Q: A phenylalanine on a strand of our target, a MarR family transcriptional regulator from Bacillota, faces an 85-residue minibinder.

The target sequence is MMGELALFDIENSLGFLLAKSHKKAFNEFKTRLEPYNLTPPQFAAMAFLWKKDGINQIQLGELMDADRTTIGGIVDRLERMGLIERAINPADRRASILFVTDKGRSMQEKLEFIAAEFNNWLGRKFSEEELVDLKAKLKKIRYI

The binder starts as PPMSPAERAEAEAAAAALAEELLREFRRMVRELRRRGEMDPAGRSKVLRPLYKELMRRAKELGLPDDLTGAIENFIEYLVDRAFQ

A model of the two together, with the target as the first chain:
């Protein structure tokens, strides 16, 4: 039982593998979104709002697991691009309700296709069974 | 200054009347979307967005207190969520 201490192997550690896998996925998706002047977080916000708009900025931030400053920057950018609008609450701008504009809605089909193609590319080396298992394990980490 | 009981009753009547107007508009819009087969997230937005904008416009015009405006907002959200479930 008195063996050698296991050496920490940074390149094979779970944390490092997750960080580098994320970087690979993020950069690939970012590249695919560049023609539309969107970043992956901005796409994610639109994806939640395409599914159900009429929510406020706090609710969107909760869906995205984003802090107040981060979600504020995303919403401001999407509004400047004309993809969403605020129905203003004069007492509290962050209580304002977010709606997808006609422009933002018109981009939905193409951007969702790009996202689907990206996800197909990302998982291309796995069987369907392996992908189901991988997603389940990633969810276990996310919800610790 | 605080709203008198008479002013409050008047505001409640105005809020109830506005809620009835918005309900009629809601029913009209949903009926049309059902006819078109557009009971999806985009259709939900086409109903909710104009109702919310009209509520805010009329609440300001009528000087409705925030709690009554919020009650109508909750009512609209309930109607829309139920219709598009």
């Amino acid at each position: 039982m008195m063996g050698e201490l296991a050496l920490f192997d940074i390149e094979n550690s779970l944390g490092f593998l997750l960080a580098k896998s994320h970087k690979k996925a993020f950069n690939e998706f970012k590249t695919r979104l560049e023609p539309y002047n969107l970043t992956p977080p901005q796409f994610a916000a639109m994806a939640f709002l395409w599914k159900k708009d009429g929510i406020n900025q706090i609710q969107l931030g909760e869906l995205m697991d984003a802090d107040r400053t981060t979600i504020g920057g995303i919403v401001d950018r999407l509004e400047r691009m004309g993809l969403i609008e605020r129905a203003i609450n004069p007492a509290d701008r962050r209580a304002s309700i977010l709606f997808v504009t006609d422009k933002g809605r018109s981009m939905q089909e193409k951007l969702e296709f790009i996202a689907a193609e990206f996800n197909n590319w990302l998982g291309r080396k796995f069987s369907e069974e392996e992908l189901v298992d991988l997603k389940a394990k990633l969810k276990k980490i996310r919800y610790i | 200054p605080p709203m008198s009981p008479a002013e409050r009753a008047e505001a409640e009547a105005a809020a109830a009347a506005l809620a009835e107007e918005l309900l009629r508009e809601f029913r009209r819009m949903v009926r049309e979307l059902r006819r078109r087969g557009e009971m999806d997230p985009a259709g939900r937005s086409k109903v909710l967005r104009p109702l919310y904008k009209e509520l805010m416009r009329r609440a300001k015009e009528l000087g409705l207190p925030d709690d009554l405006t919020g009650a109508i907002e909750n009512f609209i959200e309930y109607l829309v969520d139920r219709a598009f479930q």

What kind of evidence do we have?

A: Every structure and every effect on binding here is computed, not measured.

Q: The first trial pairs R44W and S45N. Binder Arg44 touches target Lys52 and hydrogen-bonds to the backbone of target Asp53, which Ser45 also bonds to. What happens to predicted binding?

A: It gets much weaker, with no reliable pose. Disrupted bonding to Asp53 may explain it, but the mutations can't be separated. The start remains the incumbent.

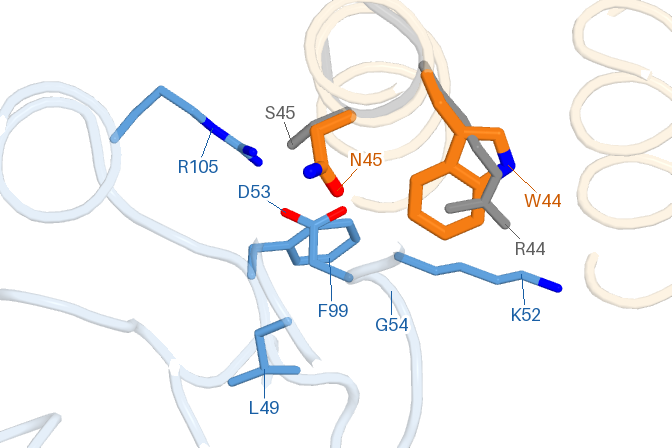
R44W and S45N overlaid on the earlier pose near target Lys52 and Asp53, with old side chains gray, new ones orange and target residues blue. Here and below, any dashes link polar atoms that lie close in one sampled model; the text follows the consensus of the predictions, so the two can differ.

Q: Binder Glu73 only grazes target Ile97. How does E73Y affect computed binding strength?

A: It rises greatly, making this the incumbent. Tyr73 packs against target Pro90 and Ile97 and hydrogen-bonds to the Gly54 backbone, while binder Tyr52 gains packing and a backbone bond at target Ile88. The ring probably suits this nonpolar patch better than a carboxylate.

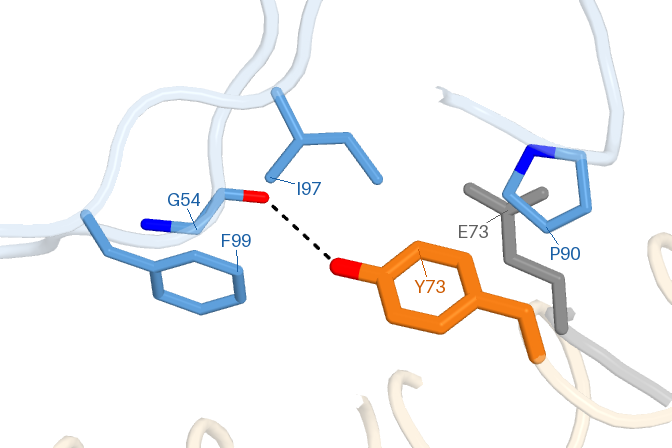
E73Y with target Gly54, Pro90 and Ile97.

Q: Binder Arg49 forms salt bridges with target Glu85 and Asp102 and rests on Phe99. Is R49K predicted to be stronger or weaker than the incumbent?

A: Neither, so the incumbent stays. Lys49 keeps the Phe99 contact without the bridges, suggesting they add little.

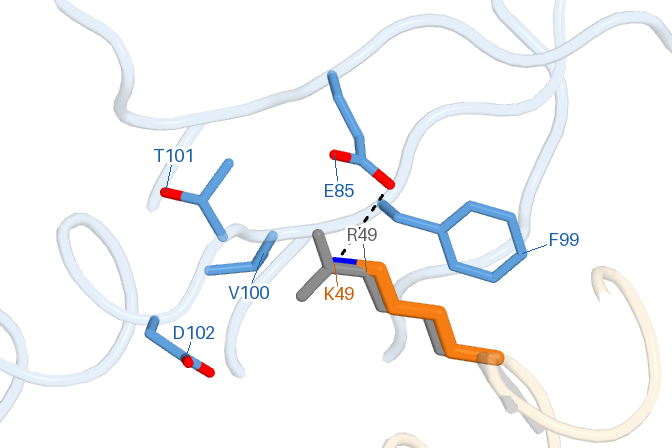
R49K with target Glu85, Phe99 and Asp102.

Q: Binder Tyr52 covers target Ala87, Ile88, Ile97 and Phe99, Met56 touches Ile88 and Pro90, and Glu77 brushes Gly54. What if we make Y52K, M56V and E77L?

A: Predicted binding falls steeply and no pose is trustworthy, so we drop them. A charge on that greasy surface could be costly, though no mutation is isolated.

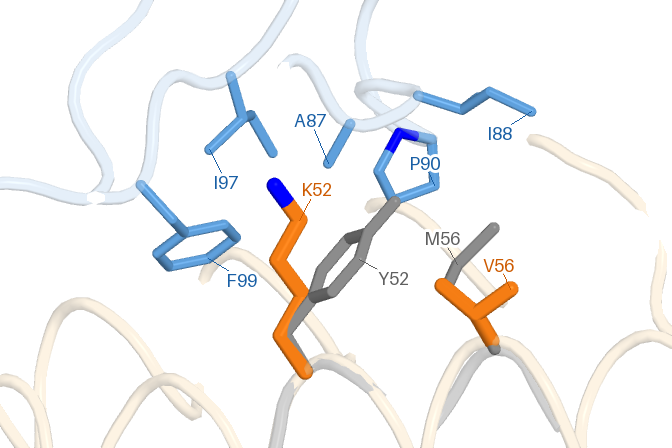
Y52K and M56V overlaid on the earlier pose near target Ala87, Ile88, Pro90, Ile97 and Phe99.

Q: Binder Asp40 has no lasting target contact, Arg49 has its salt bridges, and Glu77 skims target Gly54. What is the computed impact of D40T, R49K and E77S?

A: Binding strengthens, and all three carry forward. Lys49 bridges to target Glu85 and packs on Phe99, while Thr40 and Ser77 make no steady contact. R49K alone was neutral, so shedding acidic side chains may help, but the contacts don't settle it.

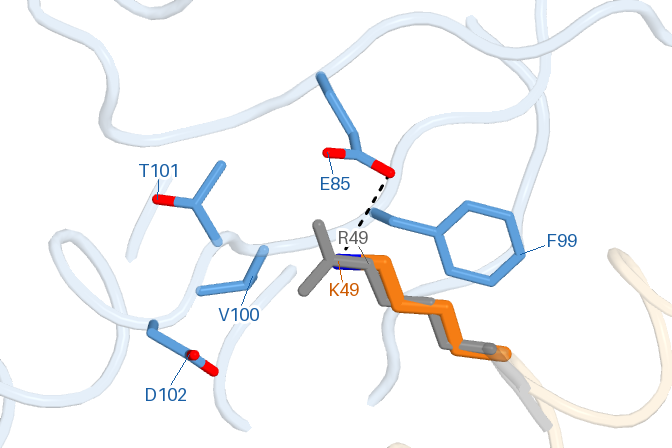
R49K with target Glu85 and Phe99.

Q: Binder Ser45 bonds to target Asp53, and Tyr52 to the Ile88 backbone. Should S45P with Y52Q bind more or less strongly?

A: Far less strongly in the prediction, with no dependable pose, so neither is kept. Proline may distort the helix, and glutamine has no ring to pack. Either could be responsible.

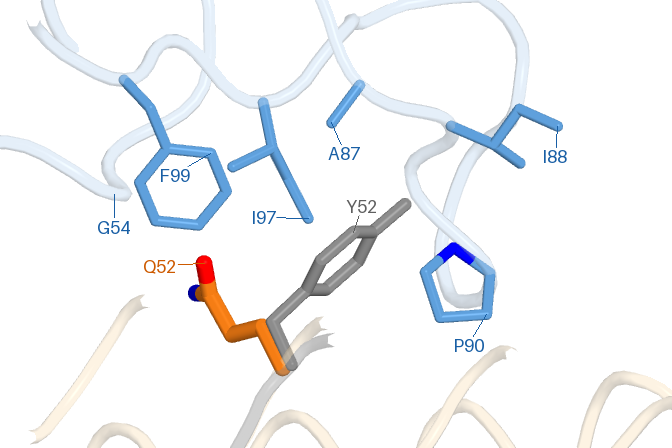
Y52Q overlaid on the earlier pose near target Ala87, Ile88, Ile97 and Phe99.

Q: Binder Tyr52 still spans target Ala87, Ile97 and Phe99. What happens with Y52S alone?

A: Modelled binding gets much weaker, and the incumbent stands. Ser52 touches only Phe99, apparently too short to cover the strands or reach Ile88.

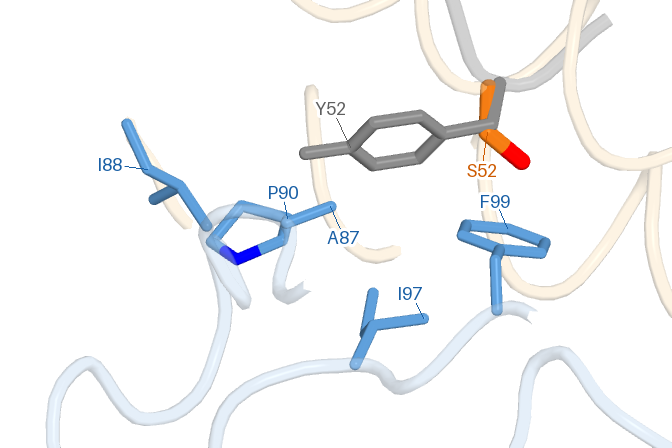
Y52S with target Ala87, Ile88, Ile97 and Phe99.

Q: Binder Pro41 leans on target Lys51. How does P41A affect predicted strength?

A: It is essentially unaffected, and Pro41 stays. Alanine makes the same contact, so the ring seems dispensable.

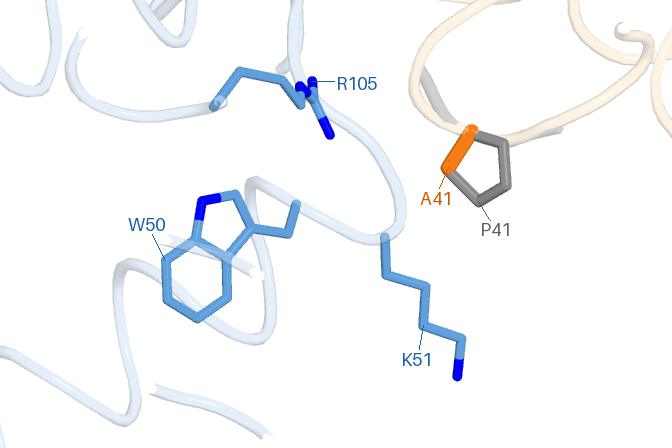
P41A with target Trp50, Lys51 and Arg105.

Q: S45R replaces the binder serine bonded to target Asp53. Is it a stronger or weaker binder?

A: A much weaker one, as modelled, and it is discarded. Arg45 forms a salt bridge with Asp53 but sits near target Arg105. The pose shifts, and binder Pro41 and Ala42 lose their contacts. Bulk and repulsion probably outweigh the bridge.

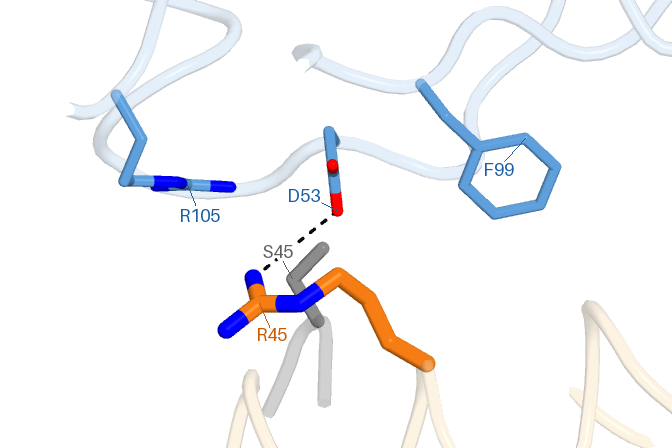
S45R with target Asp53, Phe99 and Arg105.

Q: What happens if that same Asp53-bonded serine takes the mutation S45N alone?

A: Predicted binding drops sharply, so serine stays. Asn45 still bonds to target Asp53 and also presses against it. Since even a neutral replacement does poorly, space is probably tight.

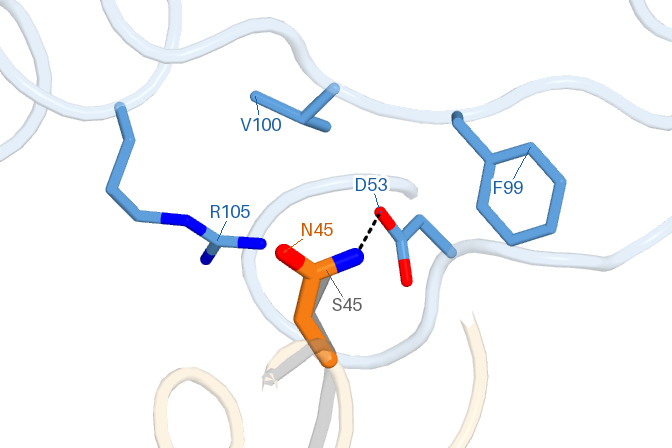
S45N with target Asp53, Phe99 and Arg105.

Q: Binder Ala42 touches target Arg105, Ser45 bonds to Asp53, and Tyr52 lies across the strands. What is the impact of A42V, S45A and Y52H?

A: Computed strength decreases, and none is kept. Val42 still meets Arg105, but Ala45 loses the hydrogen bond. His52 retains target Ile88 and Phe99 while giving up Ala87 and Ile97. A small residue and a ring may limit the damage, though their effects are entangled.

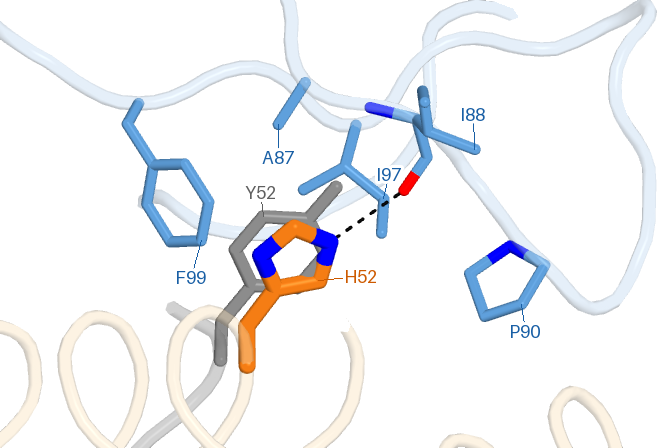
Y52H with target Ala87, Ile88, Ile97 and Phe99.

Q: Y52I swaps the binder tyrosine that packs on the strands and bonds to target Ile88. Stronger or weaker?

A: Much weaker by prediction, leaving the incumbent in place. Ile52 packs against target Ile97 and Phe99, but the Ile88 bond goes, as does binder Tyr73's bond to Gly54. Hydrophobicity alone appears insufficient.

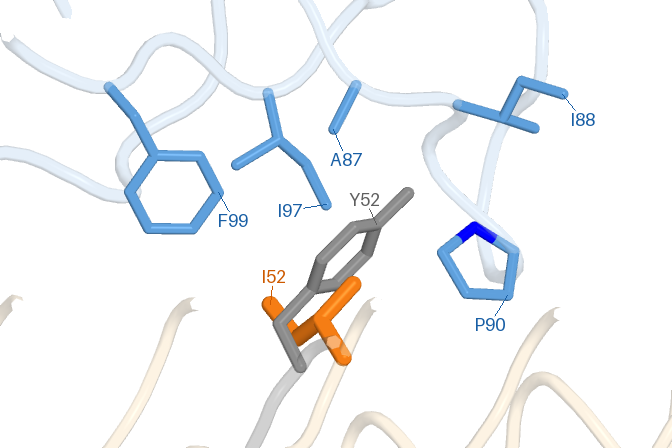
Y52I with target Ile88, Ile97 and Phe99.

Q: Binder Thr69 touches target Pro90, and Tyr73 engages Gly54 and Ile97. What happens with T69M and Y73K?

A: Modelled binding weakens greatly, so both are dropped. Met69 meets target Ala91 instead, and Lys73 hardly reaches Ile97. Binder Tyr52 loses its Ile88 bond and Asp66 its bridge to target Arg93. Removing the ring is a plausible cause, but isn't isolated.

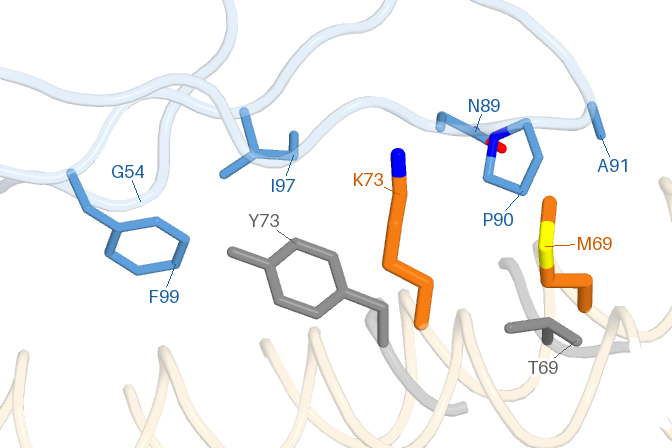
T69M and Y73K with target Gly54, Pro90, Ala91 and Ile97.

Q: Binder Met56 rests against target Ile88 and Pro90. How does M56A affect computed strength?

A: It decreases, and methionine stays. Ala56 keeps only Pro90. Neighbors gain contacts there, but both binder tyrosines lose their backbone bonds, suggesting methionine's bulk helps seat them.

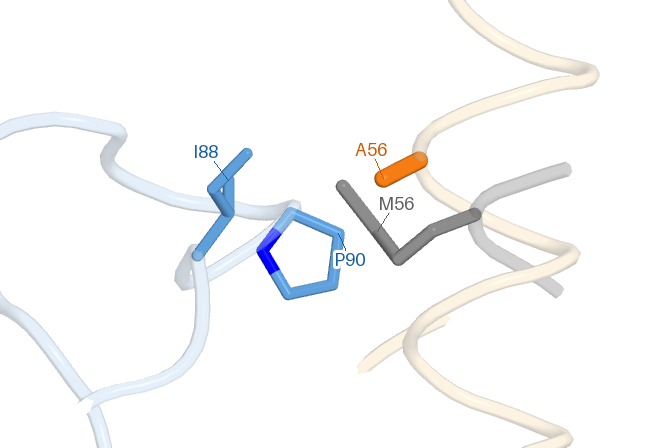
M56A with target Ile88 and Pro90.

Q: Binder Lys49 meets target Glu85 and Phe99, while Tyr73 holds Gly54 and Ile97. Is K49W with Y73Q stronger or weaker?

A: It is predicted to be far weaker and isn't kept. Trp49 packs against target Ala87 and Phe99 without a salt bridge, and Gln73 touches only Pro90. Losing Tyr73's contacts may matter most, though tryptophan could contribute.

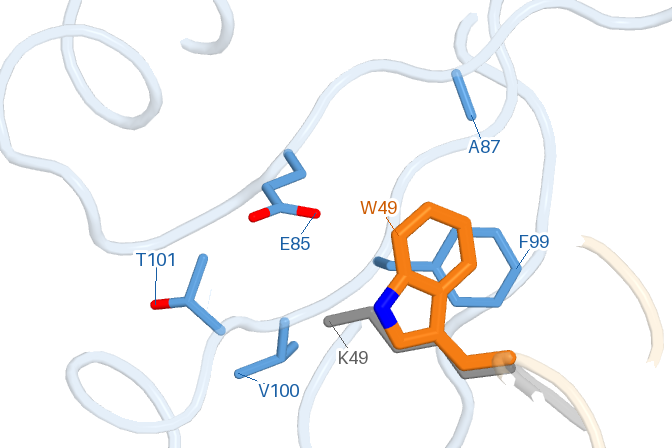
K49W with target Glu85, Ala87 and Phe99.

Q: Binder Arg8 and Phe26, on the first helix, have no persistent target contacts. What happens with R8Y and F26M?

A: Predicted binding improves, giving a new incumbent. Neither new residue steadily touches the target, so the contacts offer no explanation.

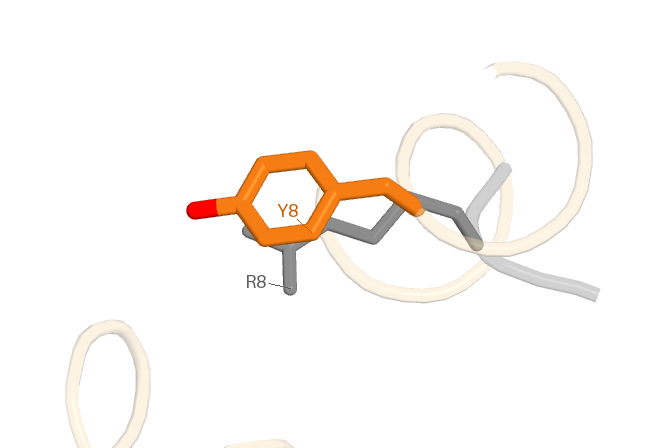
R8Y, with no target residue close enough to draw.

Q: Binder Pro41 touches target Lys51, Leu48 packs on Phe99, and Gly70 grazes Pro90 and Ala91. What is the impact of P41E, L48N and G70N?

A: Computed strength decreases greatly, and all are dropped. Glu41 meets target Lys51 and Lys52 and bonds to the Asp53 backbone, but lies near that residue's negative charge. Asn48 only brushes Gly54 and Phe99, and Asn70 makes no steady contact. Repulsion and lost packing could both contribute.

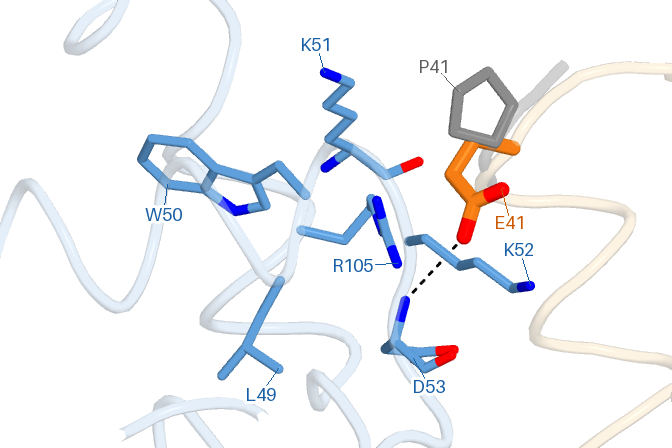
P41E with target Lys51, Lys52 and Asp53.

Q: Which design is best overall?

A: The one carrying R8Y, F26M, D40T, R49K, E73Y and E77S. It has a confidently modelled interface and is predicted to bind far better than the start.

Its sequence is PPMSPAEYAEAEAAAAALAEELLREMRRMVRELRRRGEMTPAGRSKVLKPLYKELMRRAKELGLPDDLTGAIYNFISYLVDRAFQ

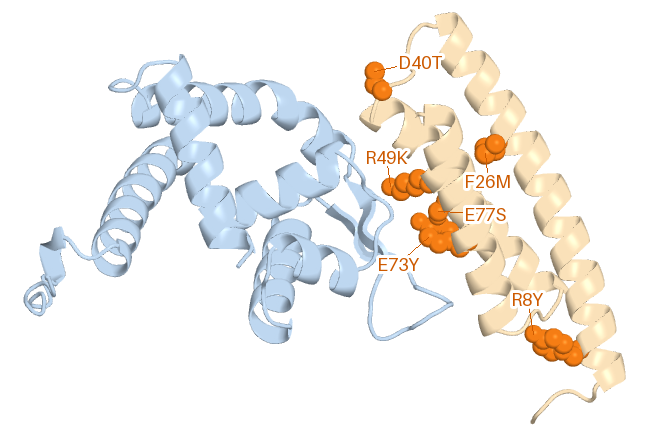
The final complex, with target pale blue, binder pale orange and side chains that differ from the start as orange spheres.

Q: What does this target want from a binder?

A: The predictions favor tyrosines at binder positions 52 and 73, covering the nonpolar strand surface and bonding to the backbone of target Ile88 and Gly54. They favor methionine over alanine at 56 and a small serine at 45, facing target Asp53. Position 49 accepts lysine or arginine, and 41 proline or alanine.

Binder Leu48 against target Phe99, and the salt bridges from Arg44, Asp66 and Asp81 to target Asp53, Arg93 and Lys52, complete the modelled interface, though none is tested alone. The predictions argue against enlarging position 45, trading either tyrosine for a nonaromatic residue, and bringing new charges close to like charges on the target.